# Editing a nanobody against an ArsR family regulator

The target was an ArsR family transcriptional regulator from Methanomicrobia.

Target sequence: MEPSVKRTKIINDAADMVPLLQVFNSRLHSQVFDEVSAGWKTKEELDTITGKDTTKSLEALRQGGLVESRWRMPEPGQQPVLEYRTSYSEVRASFQCTMKEMSELIMISFSMDEGLRKLAEDIEAEVEKGNASLINLARVFERSPMFLKAIAKRSGRIAVKGQRLEIVRDRP

Starting nanobody, numbered sequentially rather than by an antibody scheme: DVQLVESGGGLVQPGGSLRLSCAASESILDIAVLAWYRQGPGEQRELVAVIIWNYFTFYADSVKGRFTISRDNAKNMVYLLMSNLRPEDTAVYYCNRFQGGPWGQGTQVTVSS

Backbone model:
């Protein structure tokens, strides 16, 4: 019986809530997260527990950095399989934002309507032209820097680097 | 569309407490984000509290520490427990899902001596 190791994911920037909330955007993802929080599970075990194909849920959680994997020792004559558990036992969020900004974060995380999708494309185009400063982009789009960072994190095509946005070319 | 019906408002003295209830016409089990809003006289509707699944709650600064949002998925209910009420909390309170849907009639909370 090994002592458990407490691992905390720390979120100090409100916009970093977006990737976390995105992985909870469906009930299946949330169910899978709950199960792998309780212990190591294989995909087959998760499929059995949920009654659904959990492949996309595990991929989303892994891409969000919320699960780790290891090989489960197989019984003789069987192939090894991956098993999964949470990468963190806790999440600590410590940041300030206005309630309007919080509303925008949640909307961006759970709903990307046509207007927000177009805005993300327009921001990407401006960054490609070399207009990458958050201050300048905030003026151009008439949105707060925090809003722009949230859109960038939602899109997965734009990285936040200090006070600038950059295009991501090697998306996983 | 899920309909959400608010209840539990009333007249209270400053420092009092109320629990607002929100009954859903359909299961809320698959609704990720539920929220309470309020609208004071002559004011725009403002977001007061948000609950995301059973993981996250968020509150307006004006109510933090005094209000608690919760959800009971088995009963299809959302609650807002309000304590240490102030005259500025006087408003019509609404619950809704974050991605839209029709607003209910709301429930009036009046904090007055």
């Amino acid at each position: 019986m090994e002592p458990s190791v407490k691992r905390t994911k720390i979120i100090n920037d409100a916009a970093d809530m977006v990737p976390l909330l995105q992985v909870f955007n469906s009930r299946l993802h949330s169910q899978v997260f709950d199960e792998v929080s309780a212990g190591w599970k294989t995909k087959e075990e998760l499929d059995t527990i949920t009654g659904k194909d959990t492949t996309k849920s595990l991929e989303a959680l892994r891409q969000g950095g919320l699960v780790e994997s290891r090989w489960r020792m197989p019984e003789p004559g069987q192939q090894p399989v991956l098993e999964y558990r949470t990468s963190y036992s806790e999440v600590r969020a410590s940041f300030q934002c206005t309630m309007k900004e919080m509303s925008e974060l949640i909307m961006i995380s759970f709903s990307m309507d046509e207007g927000l999708r177009k805005l993300a494309e327009d921001i990407e185009a401006e960054v490609e032209k070399g207009n990458a400063s958050l201050i300048n982009l905030a003026r151009v789009f008439e949105r707060s820097p925090m809003f722009l960072k949230a859109i960038a994190k939602r899109s997965g095509r734009i990285a936040v680097k200090g006070q600038r946005l950059e295009i991501v070319r090697d998306r996983p | 569309d899920v309909q959400l019906v608010e209840s539990g408002g009333g007249l209270v003295q400053p420092g009092g407490s109320l629990r607002l209830s929100c009954a859903a016409s359909e299961s809320i089990l698959d609704i990720a984000v539920l929220a309470w809003y309020r609208q004071g006289p002559g004011e725009q509707r403002e977001l007061v509290a948000v609950i995301i699944w059973n993981y996250f709650t968020f509150y307006a600064d004006s109510v933090k520490g005094r209000f608690t949002i919760s959800r009971d998925n088995a009963k299809n209910m959302v609650y807002l427990l309000m304590s240490n009420l102030r005259p500025e909390d006087t408003a019509v309170y609404y619950c809704n899902r974050f991605q839209g849907g029709p607003w209910g009639q709301g429930t009036q909370v009046t904090v007055s001596s």

None of these binders was made or tested, so every structure and binding effect here is a prediction.

## The binder's CDR loops

In the first trial, the F56V variant was predicted to engage the target less strongly than the starting design, which remained the incumbent, or best design so far. The edit traded an aromatic ring in CDR2 for a small branched side chain. Neither design could be placed reliably on the target, so no particular contact explained the loss.

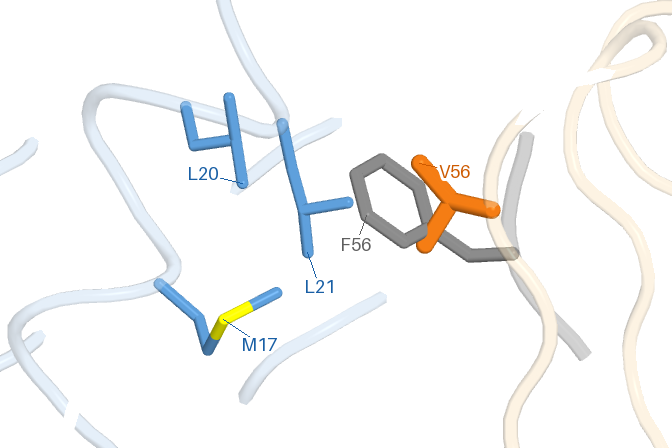
F56V near target Met17, Leu20 and Leu21, with the old side chain in gray, the new one in orange and target residues in blue. Here and below, any dashes link polar atoms that lie close in one sampled model; the discussion ignores those that don't recur across predictions.

The second trial paired L29Q with V50L and, put simply, made the modelled binder stick less tightly. CDR1 exchanged a hydrophobic leucine for a polar amide, while CDR2 took on a little bulk. The binding geometry stayed uncertain, and the two effects could not be separated.

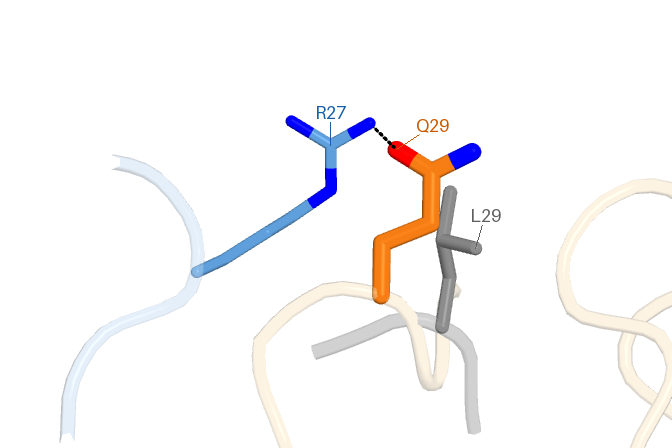
L29Q beside target Arg27.

Next came F58Y, and its predicted consequence for complex formation was a loss. It added only a hydroxyl to a CDR2 ring, but without a dependable complex, that group's surroundings were unknown.

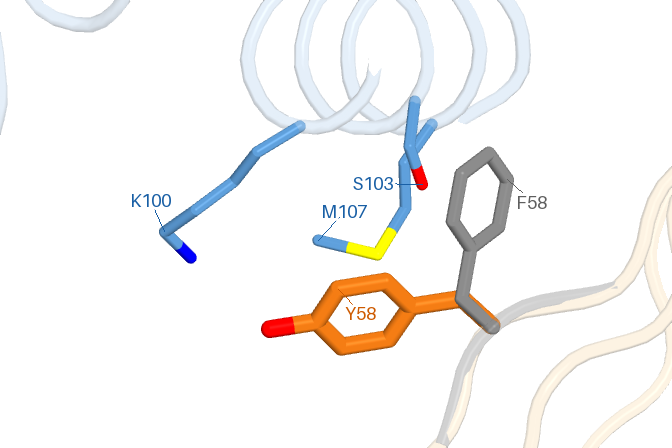
F58Y with target Lys100, Ser103 and Met107, the old binder overlaid on the new pose.

With Y55S, the binder's computed hold on the target was looser. Serine kept a hydroxyl at this CDR2 position but gave up the ring's reach and surface. Whether that cost any contact was unclear, since neither version had a settled placement.

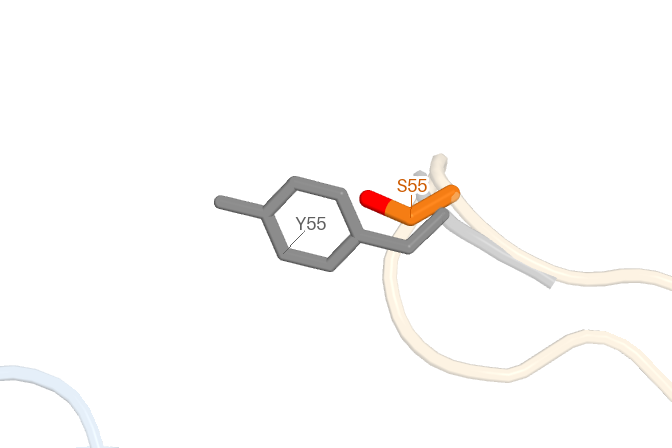
Y55S, the old binder overlaid on the new pose, with no target residue close enough to draw.

According to the model, Y59E likely had little effect on binding. Replacing an aromatic CDR2 residue with a negatively charged one left the binder's position unresolved, and the incumbent stayed.

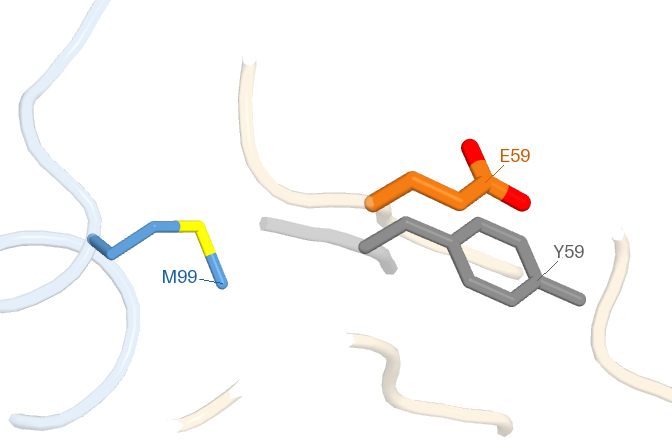
Y59E near target Met99.

The variant carrying L29Y and V33F was expected to engage the target less strongly than the incumbent did. Both edits put larger, aromatic side chains into CDR1. The extra surface produced no well-defined complex, and neither edit could be blamed individually.

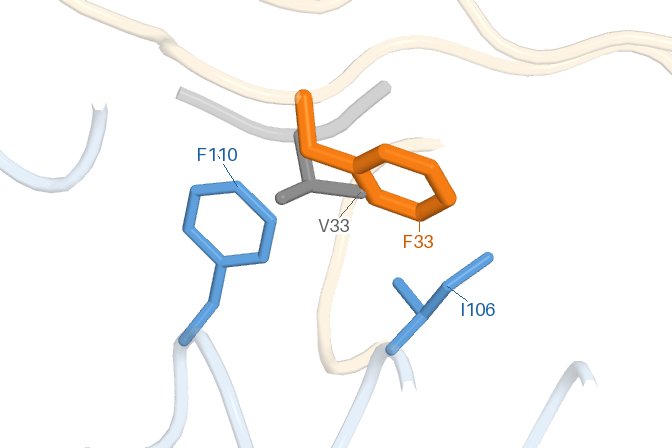
V33F with target Ile106 and Phe110.

In plain terms, V50A made the binder stick less tightly in the prediction. Trimming this CDR2 valine may have removed support for neighbouring binder residues, though there were no trustworthy contacts to check that against.

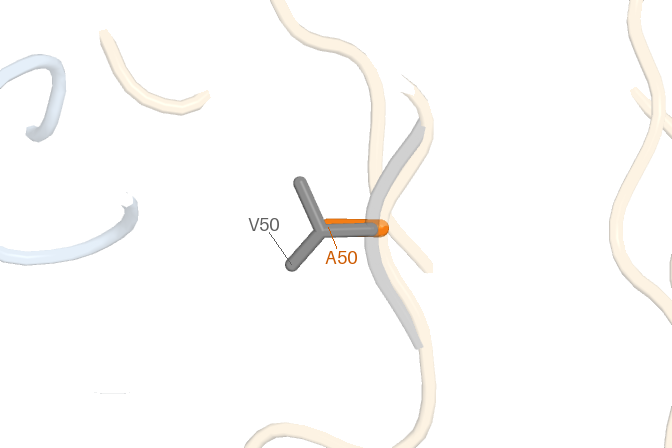
V50A, the old binder overlaid on the new pose, with no target residue within drawing range.

For F58Y and Y59H together, the computed result was a loss in binding. One edit added a hydroxyl, and the other put a smaller, more polar ring next door. Again the model offered no firm arrangement to interpret.

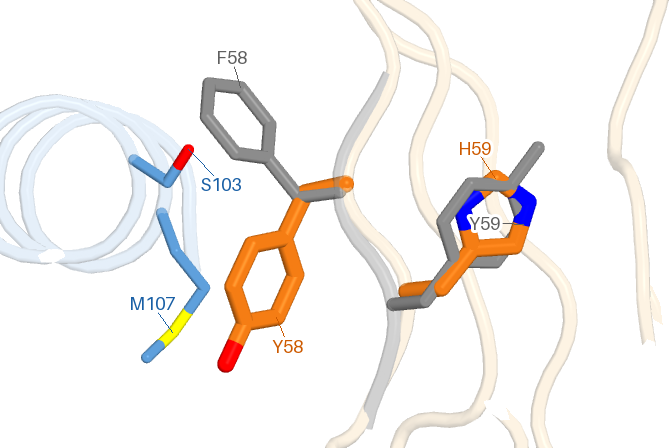
F58Y and Y59H with target Ser103 and Met107, the old binder overlaid on the new pose.

The next edit was F98W, and the predicted hold was looser. Enlarging this CDR3 ring to an indole left the docking ambiguous and the cause of the loss unknown. The starting design was still the incumbent.

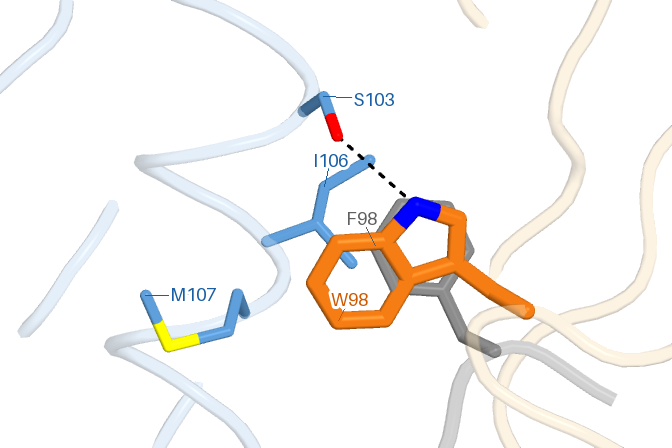
F98W near target Ser103, Ile106 and Met107.

## CDR2 and the target's Phe24 to Asp34 stretch

From what the model said, W53R with Y59E likely enhanced binding by a large margin. The pair became the incumbent, and the previously uncertain binder now had a defined place on the target. Its Arg53 hydrogen-bonded to the backbone of target Phe24 and Asn25 and lay against target Phe24 and Arg27. Binder Glu59 only grazed target Met99.

Because Y59E alone had made little difference, the arginine was probably the main contributor, although it was never tried without Glu59. Arginine has a long, flexible stem and a tip rich in hydrogen-bond donors. That plausibly suited exposed backbone carbonyls better than tryptophan's rigid ring system did.

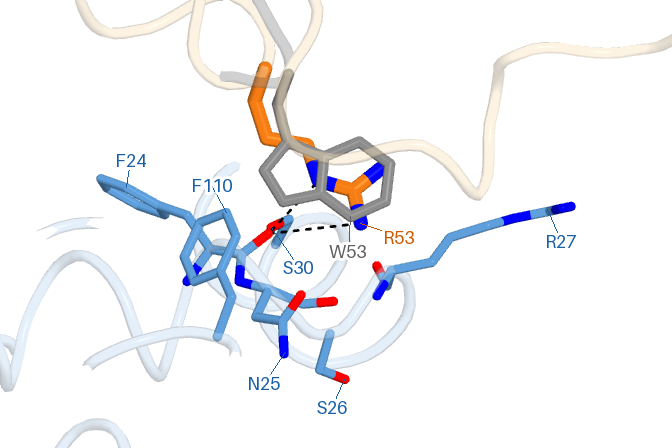
W53R among target Phe24, Asn25, Ser26, Arg27, Ser30 and Phe110.

The N54K variant of this design was predicted to engage the target more strongly than the incumbent did, and the edit was carried forward. Binder Asn54 had made no consistent contact with the target, whereas Lys54 formed a salt bridge with target Asp34. The longer, positively charged side chain apparently put an idle position to use.

Its neighbours adjusted as well. Binder Tyr55 came to rest against target Asp34, while binder Phe56 gained contact with target Met102 and lost it with Phe24 and Val91. The salt bridge was the simplest explanation for the gain, but these shifts may have mattered too.

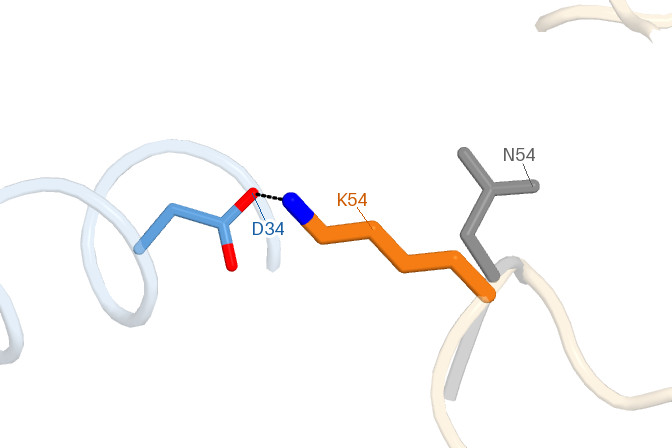
N54K beside target Asp34.

## CDR2 and the surface around target Cys97

Put simply, F58Y on this incumbent made the modelled binder stick far more tightly, and it was kept. Binder Phe58 had nestled against target Cys97, Met99 and Met102. Tyr58 preserved those contacts, reached target Ala93 and added a hydrogen bond to the backbone of Cys97. Tyrosine seemed to suit a hydrophobic patch with a polar backbone group at its edge.

Elsewhere, binder Tyr55 gained a main-chain hydrogen bond with the backbone of target Val91, binder Phe56 regained its contact with Val91, and binder Phe98 met target Met107.

The same edit had weakened predicted binding in the starting design, both alone and alongside Y59H. A hydroxyl is costly to bury unless it finds a partner, so one reasonable reading is that the intervening edits had positioned the ring where a partner was available.

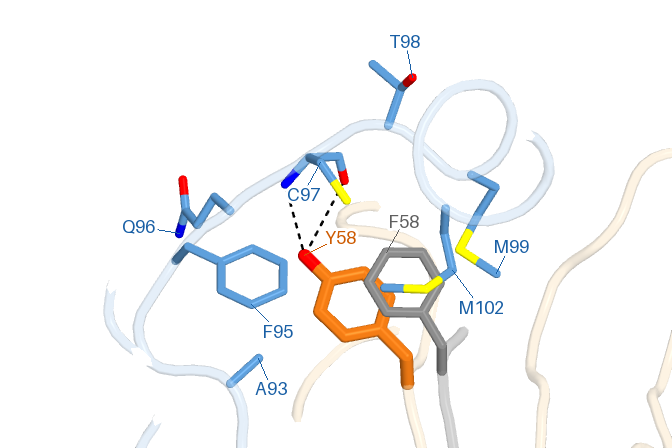
F58Y with the surrounding target residues, including Ala93, Cys97, Met99 and Met102.

## Where the loops meet the target's helices

Combining A32P with Y55N brought a large predicted loss in complex formation, and the incumbent stayed. Binder Ala32 had touched target Phe110. Binder Tyr55 had fitted against target Phe24, Ser30, Phe33 and Asp34, with hydrogen bonds to Asp34 and to the backbones of Ser30 and Val91. After the edits, the model could no longer place the binder with confidence.

Asparagine was probably too short to fill the tyrosine's space, and proline may have distorted CDR1 by restricting its backbone. Either or both could have caused the loss.

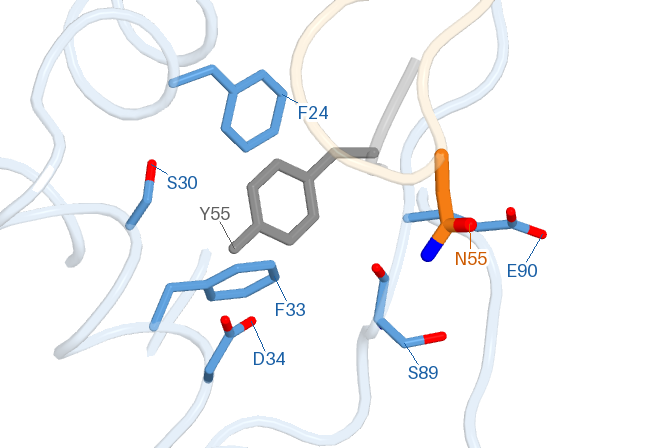
Y55N with target residues including Phe24, Ser30, Phe33 and Asp34, the variant overlaid on the earlier design's pose.

With Y55V and F98Y, the computed hold was far looser, and neither edit was kept. Binder Val55 still touched target Phe24 and Phe33 and retained the main-chain bond to Val91, but it lost the tyrosine's contacts with Ser30 and Asp34. In CDR3, Phe98 had leaned on target Ser103, Ile106 and Met107. Tyr98 added hydrogen bonds to the side chain and backbone of Ser103 but let go of Met107.

The effects spread further. Binder Ile52 parted from target Ile106, and binder Lys54 lost its salt bridge. Binder Arg53 lost its bond to target Asn25, though it regained packing against Phe24. Removing the Tyr55 ring and hydroxyl may have unsettled CDR2, but the paired edits left the blame unassigned. The new hydrogen bonds evidently did not make up for what was lost.

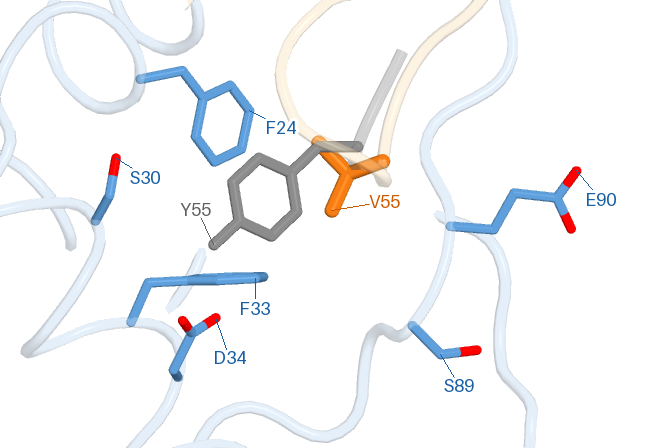
Y55V with target Phe24, Ser30, Phe33, Asp34, Ser89 and Glu90.

By the model's account, R53Q likely diminished binding, so the arginine stayed. In the incumbent, binder Arg53 had hydrogen-bonded to target Ser30 and the backbone of Phe24 and Asn25 while resting on Arg27. Gln53 kept the bond to Phe24 and packed against that residue, but lost the rest. Binder Tyr55 also lost its contacts with target Ser30 and its packing against Asp34.

Glutamine can donate hydrogen bonds, but it is shorter than arginine and uncharged. Together with the earlier tryptophan, it suggested that neither polarity nor bulk alone was enough here, and that reach combined with a broad donor group mattered.

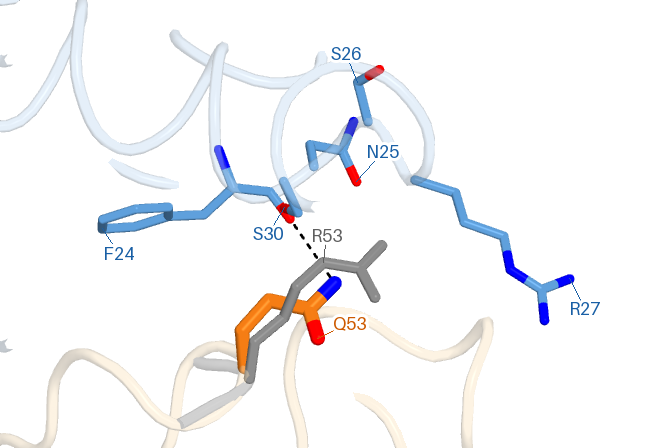
R53Q near target Phe24, Asn25, Ser26, Arg27 and Ser30.

## The whole interface

The best design overall carried W53R, N54K, F58Y and Y59E, all in CDR2. It was predicted to bind far better than the starting nanobody, through a confidently modelled interface.

Final sequence: DVQLVESGGGLVQPGGSLRLSCAASESILDIAVLAWYRQGPGEQRELVAVIIRKYFTYEADSVKGRFTISRDNAKNMVYLLMSNLRPEDTAVYYCNRFQGGPWGQGTQVTVSS

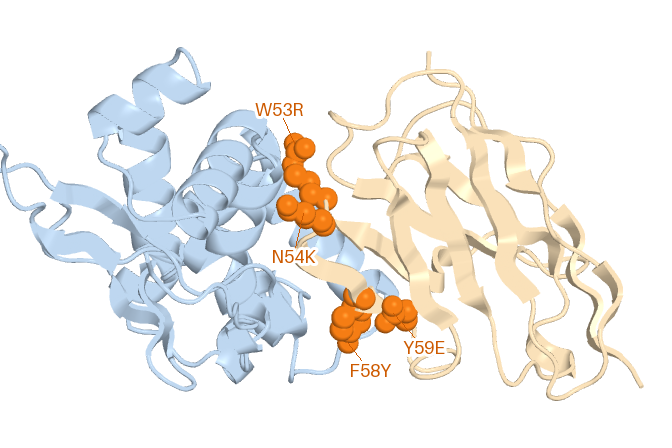
The final complex, with the target in pale blue, the binder in pale orange and the side chains that differ from the start as orange spheres.

For this target, the predictions favored a binder whose CDR2 combined polar reach with aromatic packing. That meant a long hydrogen-bond donor, Arg53, for the target's Phe24 and Asn25 backbone, and a positive Lys54 opposite target Asp34. Binder Tyr55 and Tyr58 each supplied both a ring and a hydroxyl, the first among target Phe24, Ser30, Phe33 and Asp34, and the second beside target Cys97, Met99 and Met102. Tyr58 was favored only once the other edits were present, while Glu59 showed no benefit alone.

Hydrophobic side chains surrounded this core. Binder Ile52 met target Phe24 and Ile106, binder Phe56 covered target Met17, Val91, Ala93 and Met102, and binder Phe98 lay along target Ser103, Ile106 and Met107. In CDR1, Ala32 and Val33 touched target Phe110, and Asp30, which was never edited, formed a salt bridge with target Arg27.

The predictions argued against shortening binder Arg53 and against the paired edits that shrank Tyr55 while adding Pro32 or Tyr98. Less certainly, since the evidence came from the poorly placed starting design, they also disfavored shrinking Phe56, enlarging Phe98 and loading CDR1 with aromatic rings.